Q: An arginine on a loop of the target lies against an aspartate and a phenylalanine of an antibody's light chain. The target is a bacterial HicA family toxin from a type II toxin-antitoxin system, and the binder is an Fv.

Target sequence: MKREKLLAKARNNPKGLRFADLCKLAEDYGFRFRRQEGSHRIFRRDGVPRRLNFQPGRNGMAKEYQVHQLLELIDEYGEEG

Starting Fv: VH: EVQLVESGGGLVQPGGSLRLSCAASEFNLKKNSFSWVRQAPGKGLEWVSVILKLGYTYYADSVKGRFTISRDSSKNTLYLQMNSLRAEDTAVYYCARISLFGPFDYWGQGTLVTVSS VL: DIQMTQPPSPLFASVGDRVTITCRASQSVFDALAWYQQKPGKAPKLLIYKASELQSGVPSRFSGSGSETEFTLTISSLQPDDFATYYCQQDLGEFATFGQGTKVEIK

Predicted starting complex, target first:
Amino acid sequence: MKREKLLAKARNNPKGLRFADLCKLAEDYGFRFRRQEGSHRIFRRDGVPRRLNFQPGRNGMAKEYQVHQLLELIDEYGEEG
Amino acid sequence: EVQLVESGGGLVQPGGSLRLSCAASEFNLKKNSFSWVRQAPGKGLEWVSVILKLGYTYYADSVKGRFTISRDSSKNTLYLQMNSLRAEDTAVYYCARISLFGPFDYWGQGTLVTVSS
Amino acid sequence: DIQMTQPPSPLFASVGDRVTITCRASQSVFDALAWYQQKPGKAPKLLIYKASELQSGVPSRFSGSGSETEFTLTISSLQPDDFATYYCQQDLGEFATFGQGTKVEIK
């Protein structure tokens, strides 16, 4: 799925986003996986001061607030990751 | 200078309601994220609620379903609607801006809420 | 949820002392750790962010160190203005969590 379509899916239905799609979306917008700590995946993007900390929700779904955290950072720091 | 000023605290009976306000100056509410943080007398800091720049809201489990964070951009003011108040909600309530790094870099001076019969 | 633990209060010190306050996270928070100072009747004040970065306007006698699960706030030479309670806070997890605070009192 192209990143613009995945971004639109995350914006329109954050509760319907799978965890793997959340991680892919983060990578598509320049956040690079750094390491896994237990069930948590940690991502960073150069020039973005906050790290992302993603943990899967029930049934392989993304947690809504983590989708929103990613959307906040994409809006603040732009799409050219 | 950047200021956050809380108001609306007071004495309320258990089960009652109260609305706190946080007036912001020199901040655009729609371009910043904010939290409410409370401190019971003699106790430490406890995060209560957040409203993110894009309008997403989240709550601590202890207040979920009873408290609602909101904002009015025309008044540049944040609100915390507190319903079904309990004795354990007694605290000084601070509003604080979330910095781009994540920590709270600006705090108001707080408003006291006392829940007592 | 990520639990933040600070040693029990109070920590007694004299003006001029080097004061070290520790904070431990229940799991790695990398460098997503802040320190706040709070005086009685006042709002908290941000001192340190990203574990070691000094907030603007904070005196250089304050410094932060550590990463992952173990963090330290150091006051190199305690001043009268530094008697206060100090909180650590992680911002990596779902939402902010604070340590219970460490109060620095006059010896």

How does the rest of the site look?

A: The structures here are models, and every verdict on binding is a prediction drawn from them, not a measurement. Numbering runs sequentially along each chain; binder residues are marked heavy or light, and unmarked ones are the target's.

That arginine is R51, which shares its loop with P49 and R50. Nearby strands carry R35, I42, R44 and N53, and the light chain covers this largely basic region. Heavy CDR-H2 lies along a helical surface running from Y65 and H68 to the acidic E72, D75 and E76, while CDR-H3 reaches P49 and E76. Each design is compared with the incumbent, the best so far, initially the starting Fv.

Q: What happens with heavy Y56L in CDR-H2, heavy G102N in CDR-H3 and light D31G in CDR-L1?

A: Together they are predicted to impair binding severely. No reliable pose emerges, so only the old contacts can guide us. Heavy Y56 rests against H68 and E72, light D31 forms a salt bridge with R51, and heavy G102 just grazes R50. Losing a ring, losing a charge or crowding the glycine's place could each be responsible.

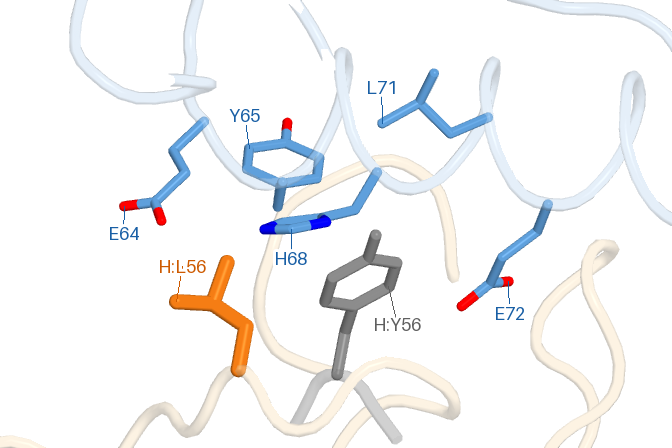
Heavy Y56L near target E64, Y65, H68, L71 and E72, with the old side chain gray, the new one orange and target residues blue. Throughout, dashed lines are the polar contacts of just the one model drawn; a bond that most other predictions lack is treated as absent in the text.

Q: And heavy L54I and L100R, with light F30W?

A: This design is predicted to diminish binding greatly, and its placement is uncertain. In the incumbent, heavy L54 lies against E72 and D75, heavy L100 against E76, and light F30 against R35, I42 and R51. Arginine might seem suited to E76, but it arrives with a reshaped aliphatic side chain and a bulkier ring, so its own effect is unknown.

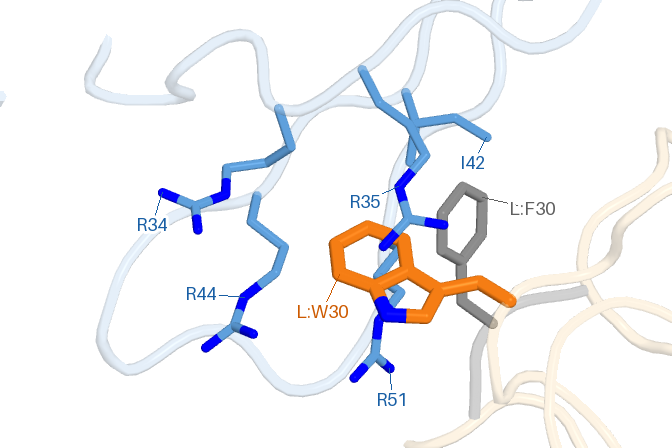
Light F30W with target R34, R35, I42, R44 and R51.

Q: What about heavy L52H with light F30V and G93N?

A: The combination is predicted to impair binding sharply. There is no trustworthy model of the new contacts. Heavy L52 normally touches E72, and light G93 in CDR-L3 only brushes N53. Valine may be too short to span R35, I42 and R51 as light F30 does, though the other substitutions could matter as much.

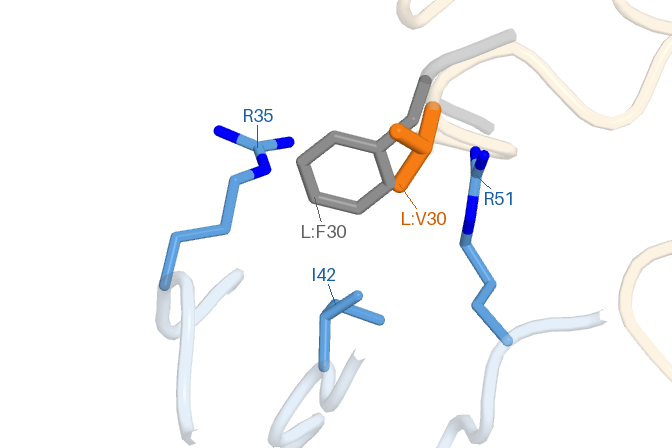
Light F30V with target R35, I42 and R51.

Q: How do heavy L54Y, F101L and G102N fare?

A: They are predicted to diminish binding steeply, with no convincing pose. Heavy L54 gives way to a large ring beside E72 and D75, heavy F101 loses the aromatic face it sets against P49, and heavy 102 gains a side chain near R50. Aromatic rings often pair well with proline, but the blame cannot be divided.

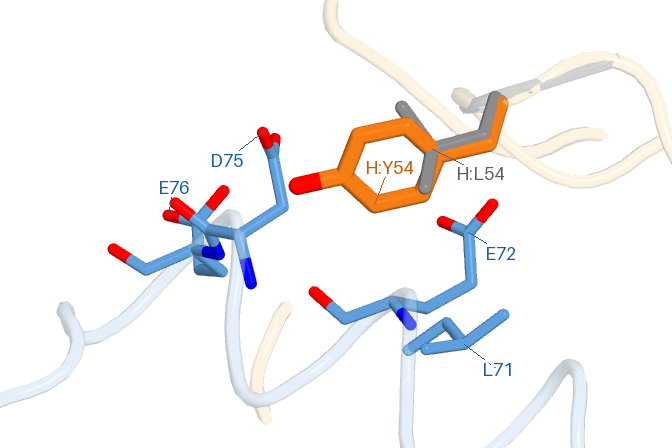
Heavy L54Y, laid onto the earlier design's pose, with target L71, E72, D75 and E76.

Q: What does heavy Y58F, in CDR-H2, do alone?

A: It is predicted to impair binding. The tyrosine hydrogen-bonds to H68 and to the backbone of Y65. Phenylalanine still packs against both and adds E64, but without the hydroxyl those bonds disappear. Heavy K53 and L54 also lose touch with D75, while heavy L52 picks up Y65 and H68. The hydroxyl probably helps hold this loop in position along the helix.

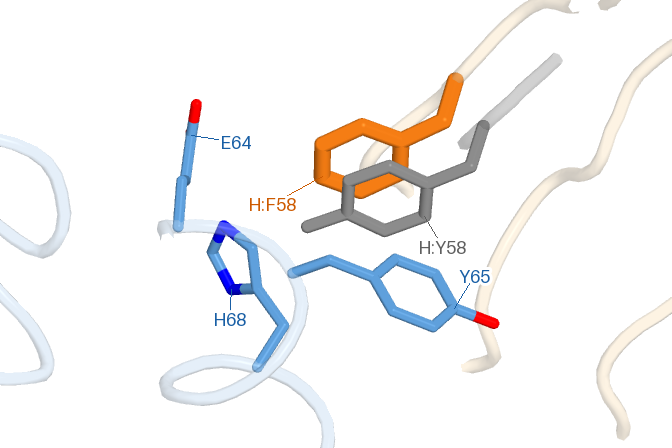
Heavy Y58F with target E64, Y65 and H68.

Q: Suppose heavy L54F and L100I are combined with light E94R in CDR-L3?

A: That design is predicted to diminish binding. Heavy F54 keeps the contacts with E72 but not D75, and heavy K53 loses its salt bridge to D75 while packing on E76. Heavy I100 touches P49 instead of E76. Light R94 stays against Y65 without the glutamate's hydrogen bond. The lost polar contacts are a plausible cause, though no substitution is isolated.

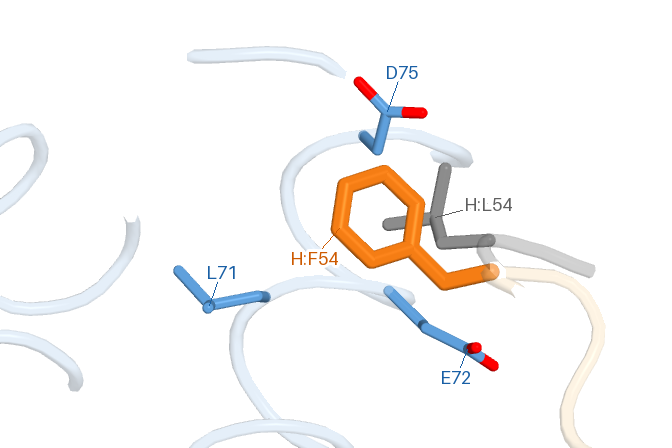
Heavy L54F with target L71, E72 and D75.

Q: What comes of heavy K53R and L100V with light G93T?

A: These are predicted to boost binding, and all three pass into the new incumbent. Heavy K53 already pairs with D75 and E76; arginine keeps both and adds a salt bridge to E72. Its broad guanidinium group seems well suited to clustered carboxylates. Heavy V100 trades E76 for P49. Light T93 only skims R50 and Q69, but neighboring light E94 gains a salt bridge to R50 and a hydrogen bond to Q69, and stops packing on Y65. The credit belongs to the set.

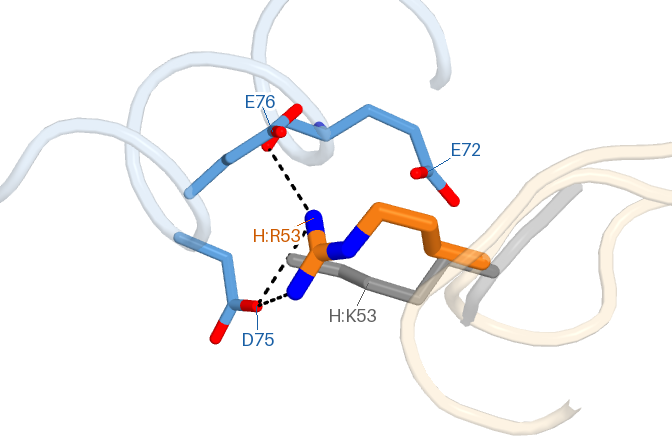
Heavy K53R with target E72, D75 and E76.

Q: And heavy L52Y in CDR-H2 with light A96W in CDR-L3?

A: The pair is predicted to improve binding and is carried forward. Heavy Y52 keeps the leucine's packing on E72 and adds a hydrogen bond to Q69. Light 96 has no lasting target contact as either residue, so any contribution is presumably indirect. Nearby, light T93 now hydrogen-bonds to N53, and light E94 returns to Y65, giving up its recent contacts with R50 and Q69. Either substitution, or both, could explain the gain.

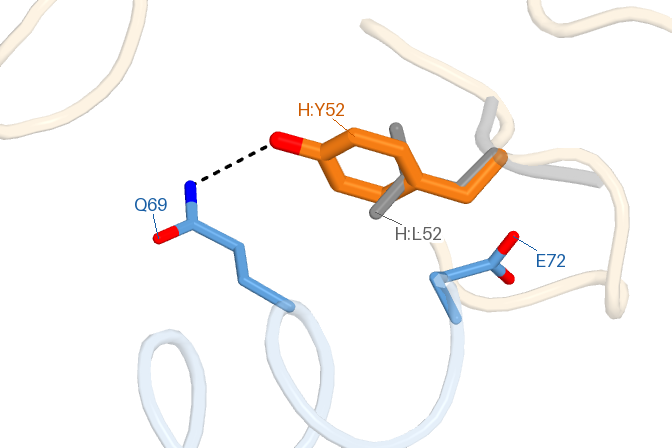
Heavy L52Y with target Q69 and E72.

Q: What about heavy F101S and G102K, side by side in CDR-H3?

A: They are predicted to impair binding drastically, and the complex cannot be modelled with confidence. Serine removes the ring that covers P49, while lysine puts a long, positive side chain where glycine approaches R50. Lost packing, crowding and charge repulsion are all possible reasons.

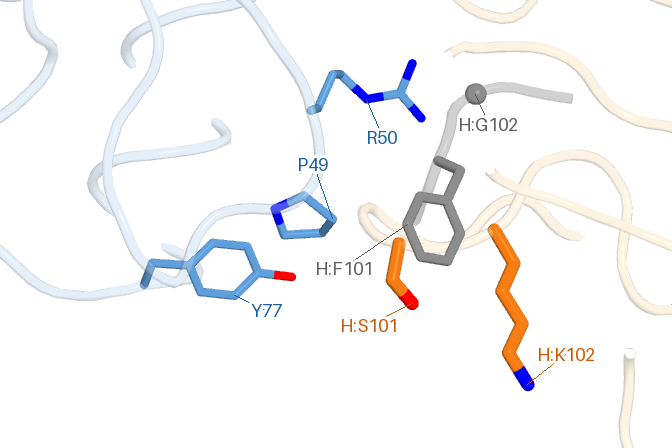
Heavy F101S and G102K with target P49, R50 and Y77.

Q: How does heavy Y56W compare?

A: It is predicted to leave binding essentially unchanged, so the tyrosine stays. Tryptophan retains the packing on H68 and E72, reaches L71 and hydrogen-bonds to H68. The position apparently has room for a larger ring, but the extra contacts bring no clear advantage.

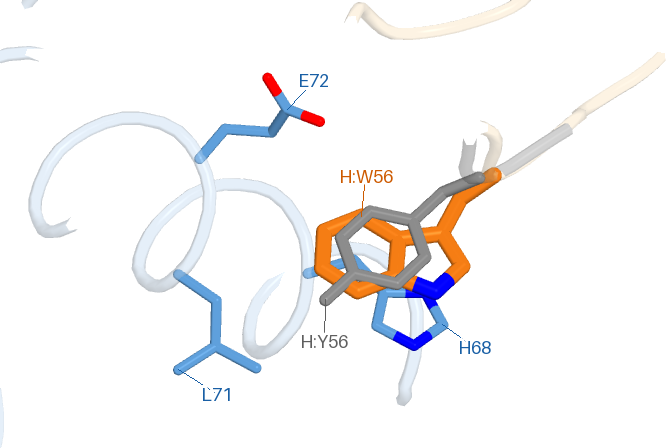
Heavy Y56W with target H68, L71 and E72.

Q: What follows from heavy R53Y and Y58F with light F30G?

A: This design is predicted to diminish binding markedly and yields no dependable pose. It removes the charge facing E72, D75 and E76, the hydroxyl bonded to H68, and the ring lying on R35, E37 and I42. Heavy Y58F is unfavorable alone in the starting Fv, and the other losses may compound it.

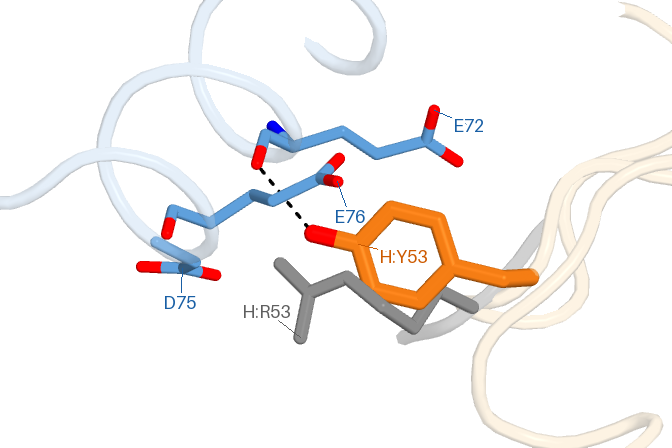
Heavy R53Y with target E72, D75 and E76.

Q: What does light A32D do in CDR-L1?

A: It is predicted to boost binding, and it joins the incumbent. The alanine makes no sustained contact, whereas the aspartate forms a salt bridge with R51 alongside light D31. Light F30 also settles against R51, light S28 hydrogen-bonds to R35, and heavy Y58 regains its bond to the Y65 backbone, although heavy R53 loses its salt bridge to E76. As the only substitution, it earns the credit, most likely by giving R51 another acidic partner.

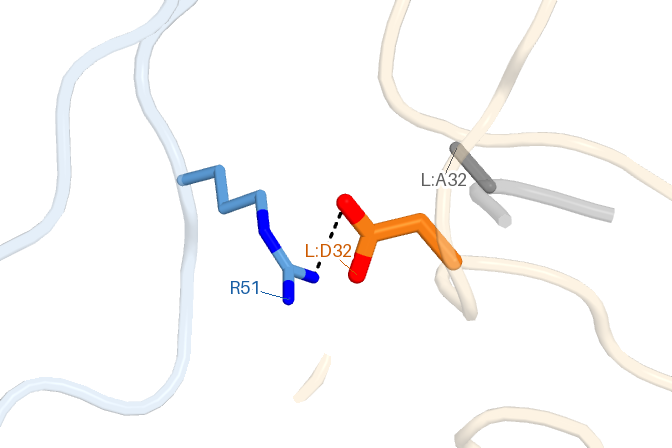
Light A32D with target R51.

Q: And heavy K30S, in CDR-H1?

A: Binding is predicted to stay about the same, and the substitution is not kept. Neither lysine nor serine holds a contact with the target, which fits a position outside the interface.

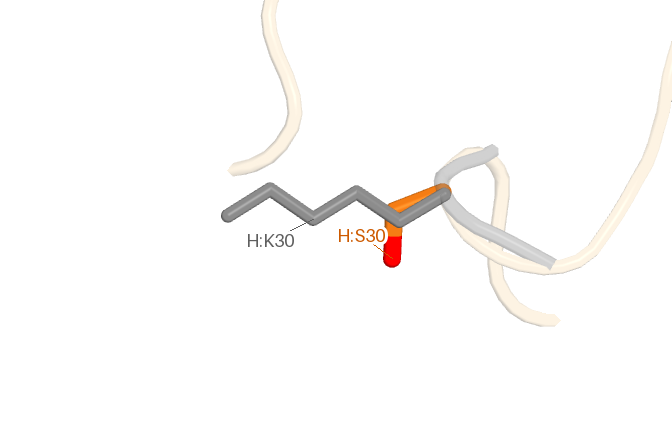
Heavy K30S, with no target residue close enough to be drawn.

Q: What about heavy I98V in CDR-H3?

A: Valine is predicted to impair binding. The isoleucine only grazes R50, and the shorter side chain makes no steady contact. Elsewhere, hydrogen bonds are lost from heavy Y58 to the Y65 backbone, light S28 to R35, and light K50 to the P49 backbone, though heavy R53 recovers its salt bridge to E76. The small local change explains little; isoleucine may support the arrangement of the binding loops.

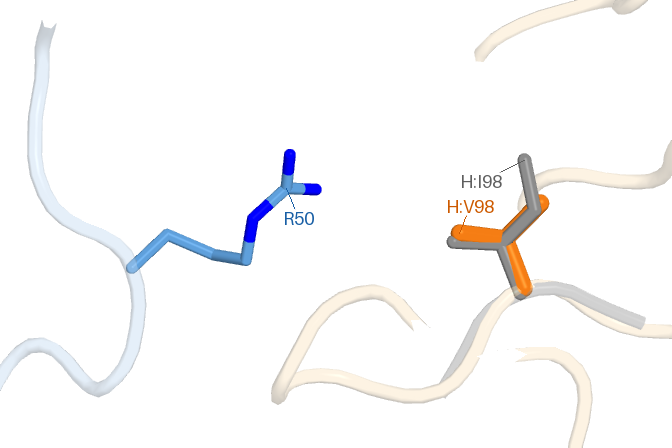
Heavy I98V with target R50.

Q: How do heavy N28T in CDR-H1 and heavy G102L fare together?

A: They are predicted to diminish binding severely, leaving the pose unresolved. Heavy N28 has no regular target contact, while heavy G102 sits close to R50. That makes the leucine the likelier cause, but the pair alone cannot establish it.

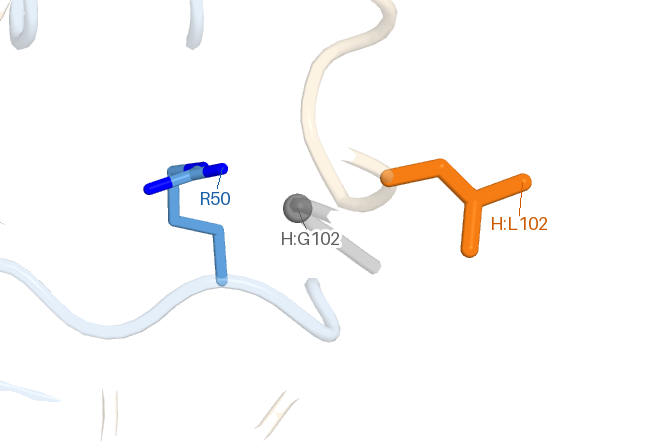
Heavy G102L with target R50.

Q: And heavy G102L by itself?

A: Alone, it is predicted to impair binding greatly, so it needs no help from heavy N28T. Leucine still only brushes R50, yet heavy Y52 loses its hydrogen bond to Q69, heavy Y58 loses its bond to the Y65 backbone, and heavy V100 shifts from P49 to E76. New contacts, including heavy R53's salt bridge to E76, do not compensate. Glycine may permit a loop shape or close fit that larger residues disturb, consistent with the poor predictions for the designs carrying asparagine or lysine here.

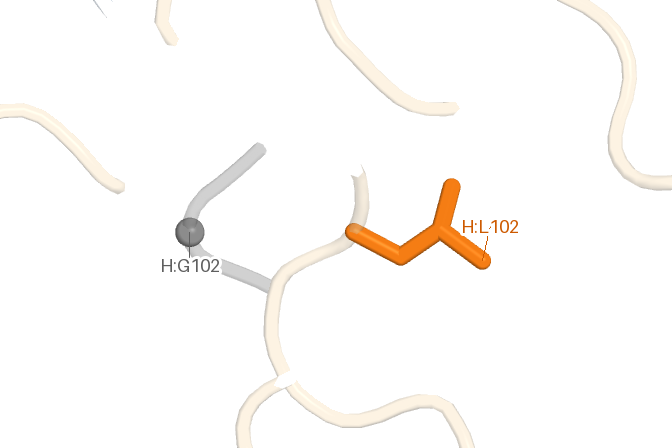
Heavy G102L, with the old binder laid onto the new pose and no target residue close enough to be drawn.

Q: Which design is best overall?

A: The one carrying heavy L52Y, K53R and L100V with light A32D, G93T and A96W. It is predicted to improve binding greatly over the starting Fv, and its interface is modelled with confidence.

Final Fv: VH: EVQLVESGGGLVQPGGSLRLSCAASEFNLKKNSFSWVRQAPGKGLEWVSVIYRLGYTYYADSVKGRFTISRDSSKNTLYLQMNSLRAEDTAVYYCARISVFGPFDYWGQGTLVTVSS VL: DIQMTQPPSPLFASVGDRVTITCRASQSVFDDLAWYQQKPGKAPKLLIYKASELQSGVPSRFSGSGSETEFTLTISSLQPDDFATYYCQQDLTEFWTFGQGTKVEIK

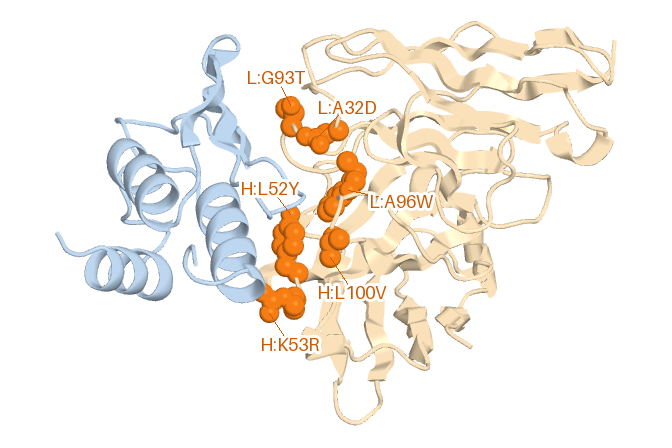
The whole final complex, with the target pale blue, the binder pale orange and side chains that differ from the start as orange spheres.

Q: What does this target want from a binder?

A: The predictions favor complementary charges on both sides of the site. R51 suits aspartates at light 31 and 32, with the clearest evidence for light D32, and R35 pairs with light E68 in the framework. The acidic E72, D75 and E76 suit arginine at heavy 53.

Along the helix, the models favor tyrosine at heavy 58 for its hydrogen bonds to H68 and the Y65 backbone, and accept either tyrosine or tryptophan at heavy 56. The best design also sets heavy Y52 against Q69, heavy L54 against E72 and D75, heavy V100 and F101 over P49, and light F30 across R35, I42 and R51, though these choices are only ever varied in combination.

The predictions argue against removing the heavy Y58 hydroxyl, shortening heavy I98 and, most strongly, enlarging heavy G102. Those two CDR-H3 residues hardly touch the target, yet the modelled interface depends on them.